A single glutamate set the character of this site. It offered a negative charge at a surface otherwise built largely from leucine, valine and phenylalanine side chains, and the binder met it with both a tyrosine and a lysine. The target was a helix-turn-helix domain-containing protein from Azospirillum, and the binder was a minibinder of 81 residues. Nothing was measured in the laboratory: the structures are computed, and each effect was called from a structure prediction model's own scoring of the interface.

Target sequence: MGSQDPTSVDELGSRISLVVGLYKTKTQAARSAGTTLEMLNRYIRGEHKLPLEKATGLCEPVGVSMNWLAWGIGPMLLSDCTPAAPSALDRMDEALLANLVEGVDVFLAAEDLQLPPRHKARVTVLFYRLLERRRARLQTEGSDIPPELRIGGHPVDISADPDLSDIVRLAE

Starting binder sequence: SKEEKEYEKLKKEYEELKKIYKDPSISYEEKIKKLEKLIKELKEFGNKPTNISMFKYLMLMMILALAIFKLKILKKKLKKQ

This is the structural model for those sequences.
């Protein structure tokens, strides 16, 4: 049975195996990691947790992101990564999601609207994305950078969002 | 606060607009104008860095989405006239 915990030794072992696949031989991967072939197999099988220094030696020659190996976050290869590494702002906020689910239900009840569960899920995803971007803007602007001067940031325009059109059709 | 007062003003404006939207004696053109005004105000509020609870912000953004939906409906009805 697979685990959903990206830090579990089983999930880490699977990612280690993918990195090893980038080497010509498993022996070369073991040498690069500074370990034996036997120990590398144990790391892949989840029998031991890969130490950081060995993970670095494994990832660096083949251009693999340490964030991806450690957490499953972002692209596997550094050539596909943006300069802005994932931050705490990219993580799912369980408290925000819980408040959103409640808020959607409260709003729909107040407006006497009923949405099929699939449509309610789409609305929830849309507004989670909106609220997450809003919080990120507020946190950034707390650091005294005016919104009009931020690189890559701009207000979310709900009217241009294609998912909003789908919500409108389904609420009919 | 100033942000709280703006929230209450926009919420109140939306409640009035709901009555106008349901009133058959009011033309589609007038309903469209009022919806466009509210949508503009809500977009301006949503783009500001404001100190307002996340719940109130969510309510206003859902009102914005619903107003855009109603505007699209009215514009379709106007074209059929």
């Amino acid at each position: 049975m697979g685990s959903q915990d990206p830090t579990s030794v089983d999930e880490l072992g699977s990612r280690i195996s993918l990195v090893v696949g980038l080497y010509k031989t498993k022996t070369q991967a073991a040498r690069s990691a500074g370990t034996t072939l036997e120990m590398l197999n144990r790391y892949i099988r989840g029998e031991h947790k890969l130490p950081l220094e060995k993970a670095t030696g494994l990832c660096e020659p083949v251009g693999v992101s340490m964030n991806w190996l450690a957490w499953g976050i972002g692209p596997m290869l550094l050539s596909d990564c943006t300069p802005a590494a994932p931050s705490a702002l990219d993580r799912m906020d369980e408290a925000l999601l819980a408040n959103l689910v409640e808020g959607v239900d409260v709003f729909l009840a107040a407006e006497d609207l009923q949405l099929p569960p699939r449509h309610k899920a789409r609305v929830t995803v849309l507004f989670y994305r909106l609220l997450e971007r809003r919080r990120a803007r507020l946190q950034t602007e707390g650091s005294d950078i005016p919104p009009e001067l931020r690189i890559g940031g701009h207000p979310v325009d709900i009217s241009a969002d294609p998912d909003l059109s789908d919500i409108v059709r389904l609420a009919e | 606060s100033k942000e709280e007062k703006e929230y209450e003003k926009l919420k109140k404006e939306y409640e009035e607009l709901k009555k106008i939207y349901k009133d058959p004696s009011i033309s589609y053109e007038e309903k469209i104008k009022k919806l466009e005004k509210l949508i503009k105000e809500l977009k301006e509020f949503g783009n500001k860095p404001t100190n307002i609870s996340m719940f109130k912000y969510l309510m206003l953004m859902m009102i914005l989405a619903l107003a855009i939906f109603k505007l699209k409906i009215l514009k379709k009805k106007l074209k059929k006239q």

The glutamate was Glu111 of the target. In the starting design, Tyr14 of binder helix 1 hydrogen-bonded to it and Lys18 formed a salt bridge with it, while binder Glu15 sat close by with the same charge. Most of the remaining contact came from binder helix 3, where Leu58, Met59, Met61 and Met62 lay among target residues such as Leu100, Phe107, Phe127 and Leu131. Each design below was compared with the incumbent, the best design at that point.

The first design carried Phe55Ile/Ala65Lys, both in helix 3. Phe55 had rested against target Gly103 and Val106, and Ala65 had made only slight contact with Phe127 and Leu164. Phe55Ile/Ala65Lys in the binder was predicted to weaken binding to the target by a large margin, and the incumbent stayed. The model gave no reliable placement for either new side chain. A lysine charge beside Phe127 and Leu164 may have been poorly tolerated, but the two edits were not separated.

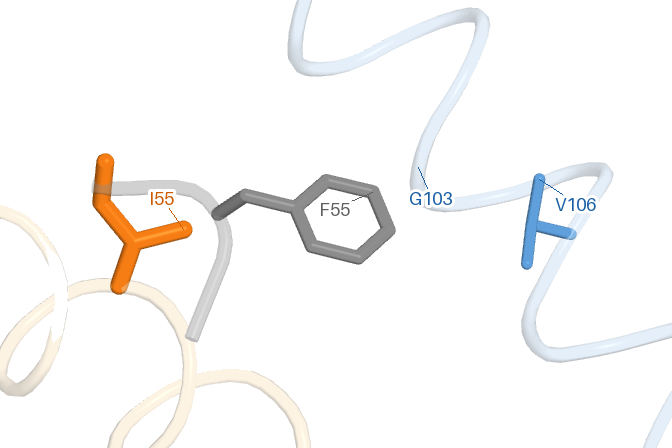
Phe55Ile in the binder, with target Gly103 and Val106 in blue, the old side chain in gray and the new one in orange, laid onto the earlier design's pose. Only one of the repeated predictions is pictured each time, with dashes for its possible hydrogen bonds; the text follows the consensus of the predictions, so the two can differ.

The second design carried Ile63Phe, also in helix 3, where the isoleucine had only grazed target Phe107. Computed for Ile63Phe was much weaker binding to the target, so the edit was dropped. The predicted complex was too uncertain for new contacts to be read. Phenylalanine is larger than isoleucine, and a likely reason is that the site had no room for the extra bulk.

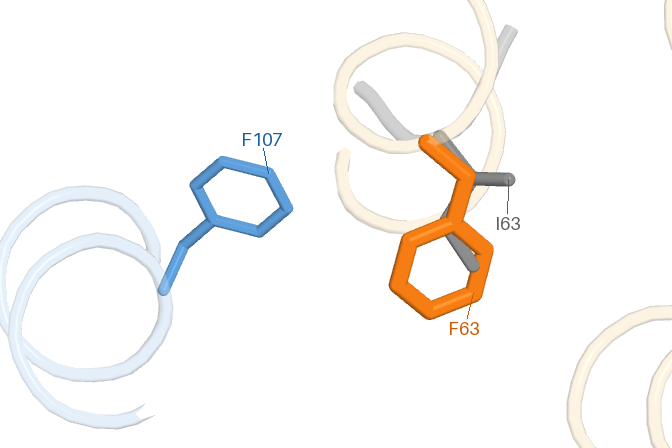
Ile63Phe in the binder, shown with target Phe107.

Gly46Glu/Met62Phe paired an edit in helix 2 with one in helix 3. Gly46 had lain near target Arg137 with little contact, whereas Met62 had been buried against Val104, Phe107 and Phe127. For the Gly46Glu/Met62Phe variant, predicted affinity for the target fell far below that of the incumbent, which was kept. No dependable interface was modelled. Glutamate near Arg137 would be reasonable on charge alone, so the contacts did not explain the loss, nor could it be assigned to either edit.

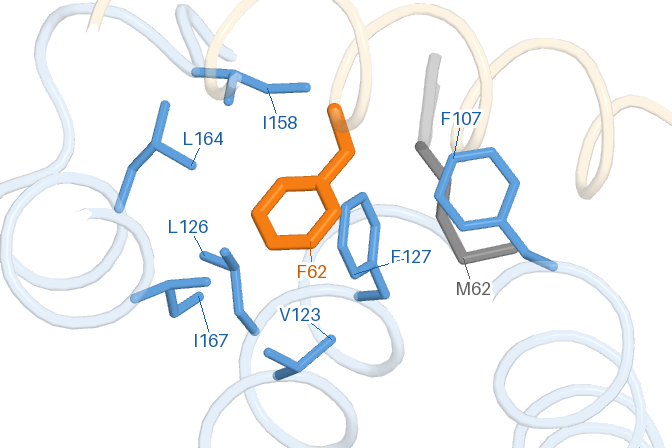
Met62Phe in the binder, laid onto the earlier design's pose, with target residues including Val104's neighbors Phe107 and Phe127, and Leu164.

Pro49His/Thr50Asp altered the loop leading into helix 3. Pro49 had brushed against target Leu138, and Thr50 had come near Arg134 and Leu138, neither making substantial contact. Predicted binding of the target by this binder after Pro49His/Thr50Asp deteriorated severely, and neither edit was carried forward. The model did not settle on a trustworthy pose. An aspartate near Arg134 has the complementary charge, so charge did not account for the result; the loop may simply have tolerated the paired change badly.

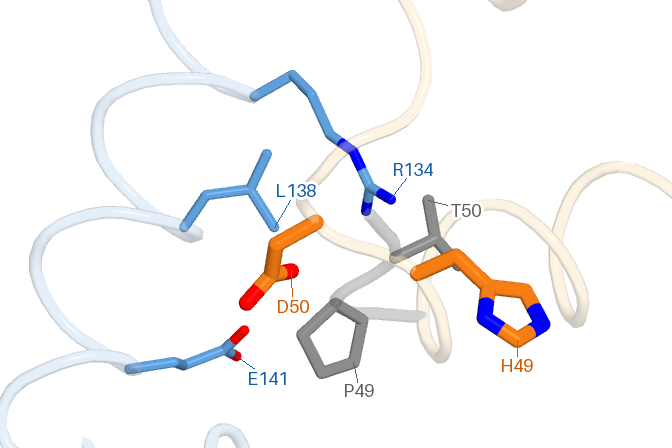
Pro49His/Thr50Asp in the binder, laid onto the earlier design's pose, with target Arg134, Leu138 and Glu141.

Tyr57Gly/Leu66Ile changed two contacting residues of helix 3. Tyr57 had lain against target Leu131 and Arg134, and Leu66 against Phe107 and Glu111. When Tyr57Gly/Leu66Ile was introduced into the incumbent, binding to the target was predicted to be greatly weakened, and the incumbent remained in place. The new contacts could not be assigned with confidence. Glycine has no side chain with which to replace the tyrosine's contacts, which probably contributed, although the share due to Leu66Ile is unknown.

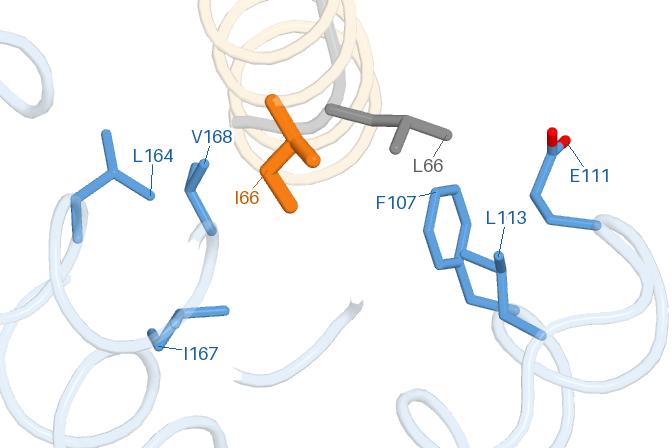
Leu66Ile in the binder, laid onto the earlier design's pose, with target residues including Phe107, Glu111 and Leu113.

Met54Asp was made near the start of helix 3, where the methionine had sat against target Leu96 and Leu131. Met54Asp in the binder was predicted to strengthen binding to the target, and the design became the new incumbent. Asp54 kept contact with Leu96 and formed salt bridges with target Arg134 and Arg135. Elsewhere, binder Lys43 came against Ser159, and Asn47 met Asp157 and hydrogen-bonded through its side chain to the backbone of Ile158; contacts from Ile68 to Ser159 and from Phe69 to Val168 were lost. The likely reason for the gain is charge: an acid suited the two arginines better than an uncharged methionine.

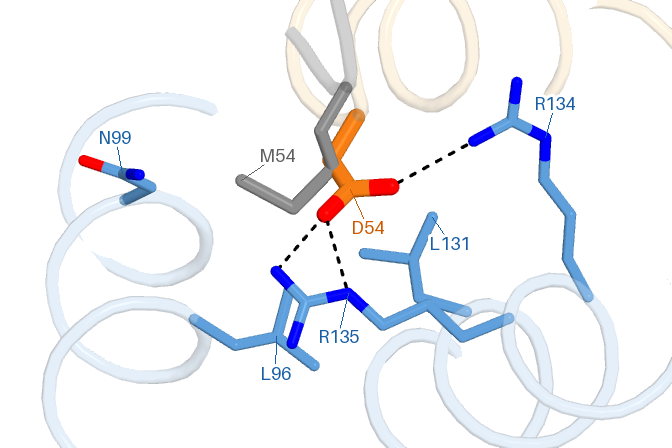
Met54Asp in the binder, with target residues including Leu96, Arg134 and Arg135.

Ser53Glu changed the neighboring loop residue, a serine that had only skirted target Arg134. Computed for Ser53Glu was much weaker binding to the target, and the serine was retained. The predicted interface lost its definition. Because glutamate and arginine carry opposite charges, the contacts offered no explanation; a favorable pairing on paper was not enough here.

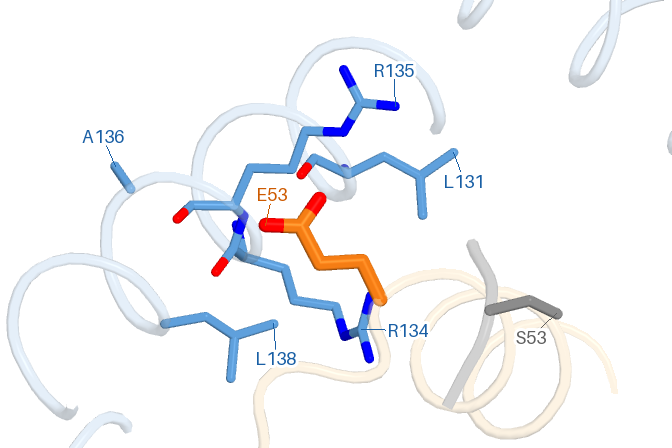
Ser53Glu in the binder, laid onto the earlier design's pose, with target residues including Arg134 and Arg135.

Phe55Ser returned to a helix 3 position already edited once, this time alone. In the incumbent, Phe55 contacted target Gly103. For the Phe55Ser variant, predicted affinity for the target rose relative to the incumbent, and the edit was carried forward. Ser55 itself made no lasting contact, and three others disappeared: Tyr57 with Leu131, and both Leu58 and Met59 with Gly103. The contacts therefore do not explain the gain. It suggests only that a large aromatic side chain was not needed at this position.

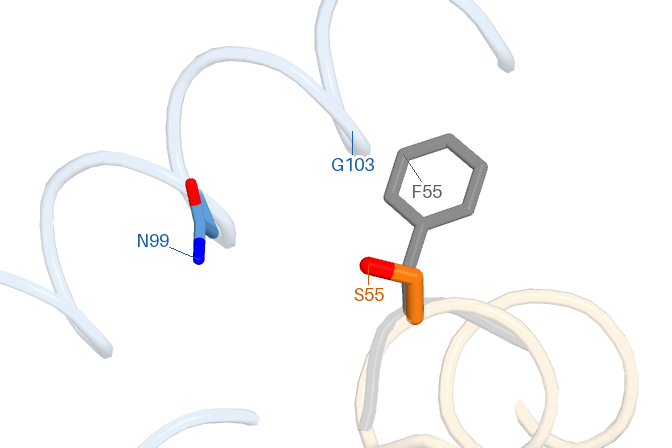
Phe55Ser in the binder, with target Asn99 and Gly103.

Ile52Gln/Leu58His combined a loop edit with one in the middle of the helix 3 contact surface. The backbone of Ile52 had hydrogen-bonded to target Arg134, and the Leu58 side chain had been enclosed by Leu100, Phe127 and Leu131. Predicted binding of the target by this binder after Ile52Gln/Leu58His deteriorated sharply, and the incumbent was unchanged. No pose was reliable enough to interpret. Polar histidine was probably a poor match for those nonpolar neighbors, but the contribution of Ile52Gln could not be separated.

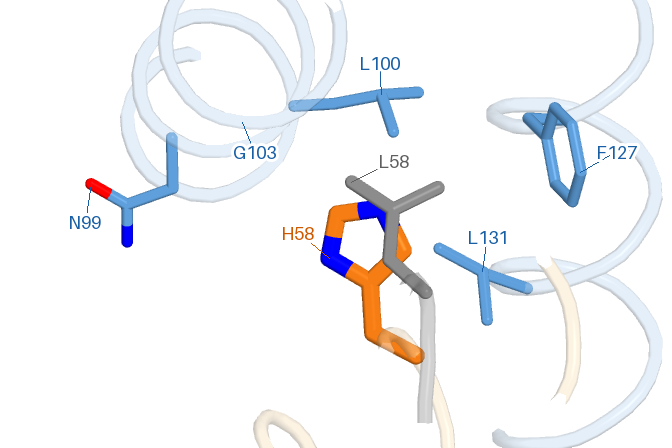
Leu58His in the binder, with target residues including Leu100, Phe127 and Leu131.

Ala65Leu enlarged a small helix 3 residue that had lightly touched target Leu164, Ile167 and Val168. When Ala65Leu was introduced into the incumbent, binding to the target was predicted to be weakened, and the alanine was kept. Leu65 did reach Phe127 and Ile167, while the backbone of Gly46 gained a hydrogen bond to Arg137, Asn47 met Pro155 and Tyr57 regained Leu131. In exchange, Lys43 left Ile158, and Asn47 lost both Asp157 and its hydrogen bond to the backbone of Ile158. The larger side chain may have disturbed the fit around it, at the expense of these helix 2 contacts.

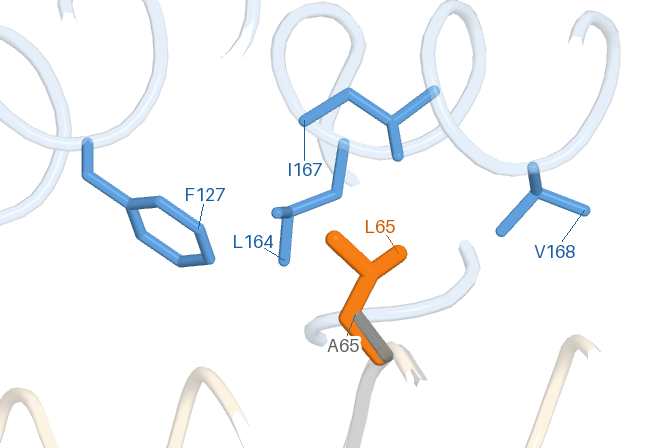
Ala65Leu in the binder, with target Phe127, Leu164, Ile167 and Val168.

Phe69Ile lay further along helix 3, where the phenylalanine had contacted target Ala171 and Glu172. Phe69Ile in the binder was predicted to leave binding to the target about as it was, and the incumbent was retained. Ile69 touched Val168 and Ala171 instead. Both side chains are nonpolar, which may be why one could stand in for the other.

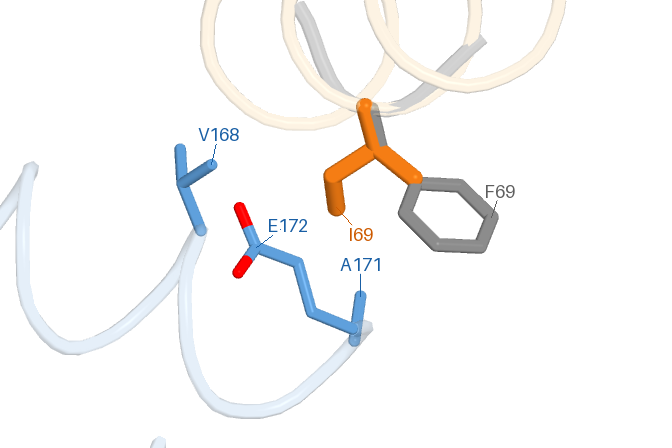
Phe69Ile in the binder, with target Val168, Ala171 and Glu172.

Leu58Phe tested an aromatic residue where leucine had been held among target Leu100, Phe127 and Leu131. Computed for Leu58Phe was weaker binding to the target, and the edit was not kept. Phe58 touched Leu100, Gly103, Val104 and Phe127, while Tyr57 gained Leu131 and Met61 gained Phe127. However, Asp54 lost Leu96 and Met62 lost Val104. The bulkier ring seems to have made its own contacts partly by displacing those of its neighbors.

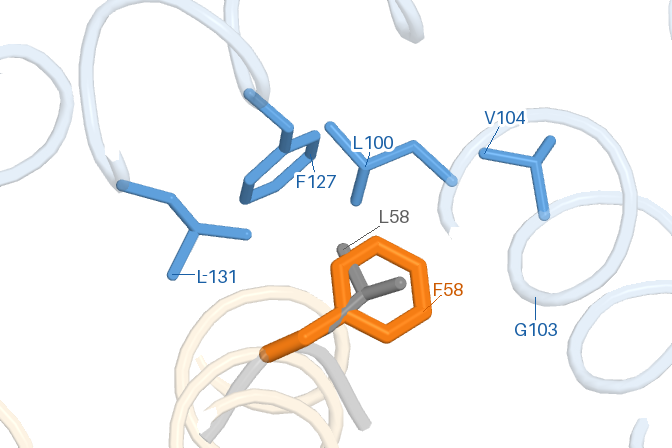
Leu58Phe in the binder, with target residues including Leu100, Val104 and Phe127.

Asp54Tyr replaced the aspartate that contacted target Leu96 and held salt bridges with Arg134 and Arg135. For the Asp54Tyr variant, predicted affinity for the target fell far below that of the incumbent, which kept its aspartate. The new side chain could not be placed with confidence. Tyrosine lacks the negative charge that had paired with the arginines, and this loss is the likeliest reason.

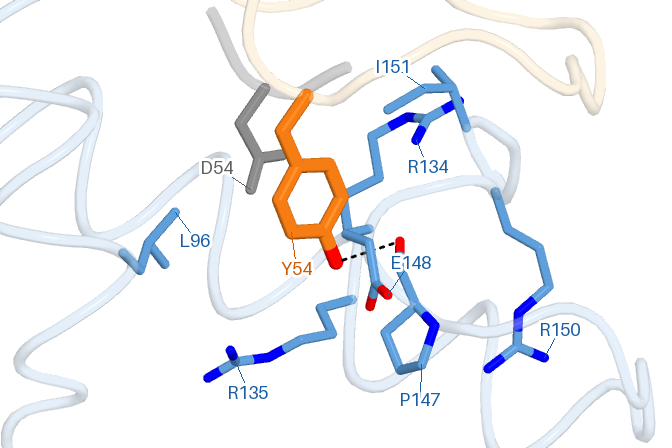
Asp54Tyr in the binder, with target residues including Leu96, Arg134 and Arg135.

Glu44Lys/Leu58Phe repeated the phenylalanine alongside a helix 2 edit. Glu44 had made no steady contact with the target, and Leu58 still had its three nonpolar neighbors. Predicted binding of the target by this binder after Glu44Lys/Leu58Phe deteriorated, and both edits were set aside. Lys44 also made no steady contact. Phe58 met Leu100, Gly103, Val104, Phe127 and Leu131; Tyr57 gained Leu131, and Met61 gained Phe127 and Leu130, but Asn47 lost Ile158 and Met62 again lost Val104. The ring's size remains a plausible cause, since Leu58Phe alone had also been predicted to bind less well.

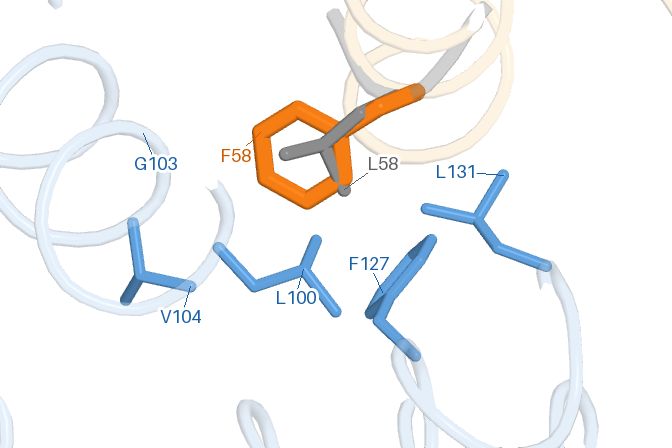
Leu58Phe in the binder from the Glu44Lys/Leu58Phe design, with target residues including Leu100, Phe127 and Leu131.

Leu64Tyr/Phe69Ile joined two helix 3 edits. Leu64 had contacted target Leu164, and Phe69 had contacted Ala171 and Glu172. When Leu64Tyr/Phe69Ile was introduced into the incumbent, binding to the target was predicted to improve, and both edits were carried forward. Tyr64 reached Ile158 as well as Leu164, Ile69 contacted Val168, Ala171 and Glu172, and Lys43 gained a hydrogen bond to Ser159, although Asn47 lost its packing against Ile158. Phe69Ile alone had been roughly neutral, so the gain probably depended on the larger, aromatic Tyr64, alone or together with Ile69.

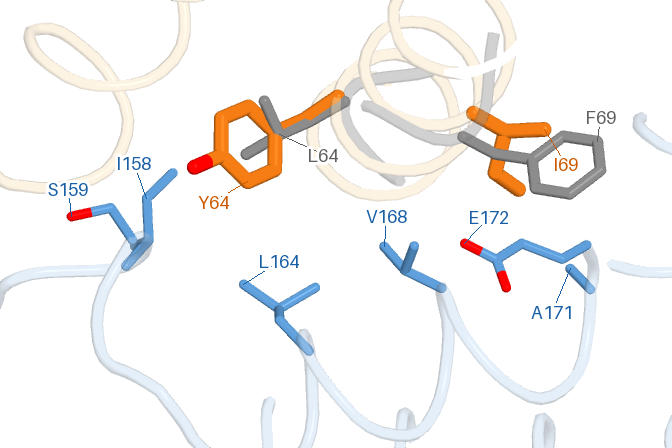
Leu64Tyr/Phe69Ile in the binder, with target residues including Ile158, Leu164, Val168 and Ala171.

That design was the overall best, and it was predicted to bind far better than the starting design. It carried Met54Asp, Phe55Ser, Leu64Tyr and Phe69Ile.

Final binder sequence: SKEEKEYEKLKKEYEELKKIYKDPSISYEEKIKKLEKLIKELKEFGNKPTNISDSKYLMLMMIYALAIIKLKILKKKLKKQ

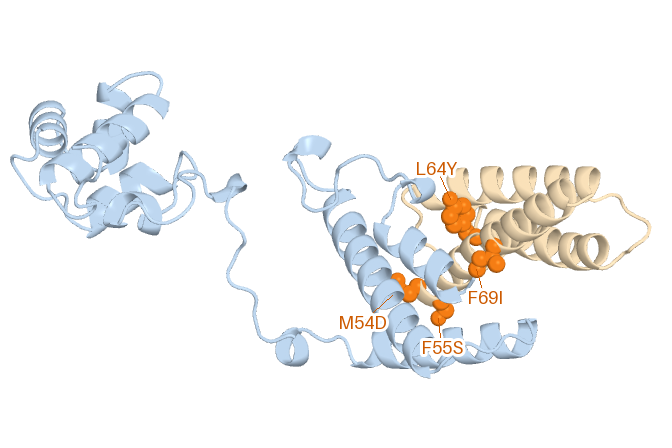
The whole final complex, with the target in pale blue, the binder in pale orange and the side chains that differ from the start as orange spheres.

Taken together, the predictions favored a binder that set a mainly nonpolar helix against the target and placed charges only where the target could answer them. At the center, position 58 favored leucine, among target Leu100, Phe127 and Leu131: phenylalanine was predicted to be worse both times it was tried, and histidine failed in a paired design. Met59, Met62, Ile63 and Leu66 surrounded Phe107 in the final model. Of these, only Ile63 was tested alone, and its replacement by phenylalanine was strongly disfavored.

Position 54 gave the clearest lesson in charge. Aspartate, facing target Arg134 and Arg135, was preferred to both methionine and tyrosine. The same logic did not extend to position 53, where glutamate was strongly disfavored despite the nearby arginine. In the adjoining loop, the backbones of Thr50 and Ile52 hydrogen-bonded to Arg134 in the final model, and the paired designs that altered these residues fared badly, although neither residue was tested alone. At the other charged points, Lys18 answered Glu111 and Lys72 answered Glu172, while Lys43 and Asn47 supplied polar contacts around Ser159 and Ile158.

Bulk was favored selectively. Position 65 favored small alanine over leucine, and position 55 favored serine over phenylalanine for reasons the contacts leave open. Position 69 accepted either phenylalanine or isoleucine, and tyrosine at position 64 looked favorable, though only in combination with Ile69. For this target, the predictions therefore favored keeping leucine at the center and an acid opposite the arginine pair, and avoiding added bulk at positions 58, 63 and 65, as well as new charges justified only by a nearby opposite charge.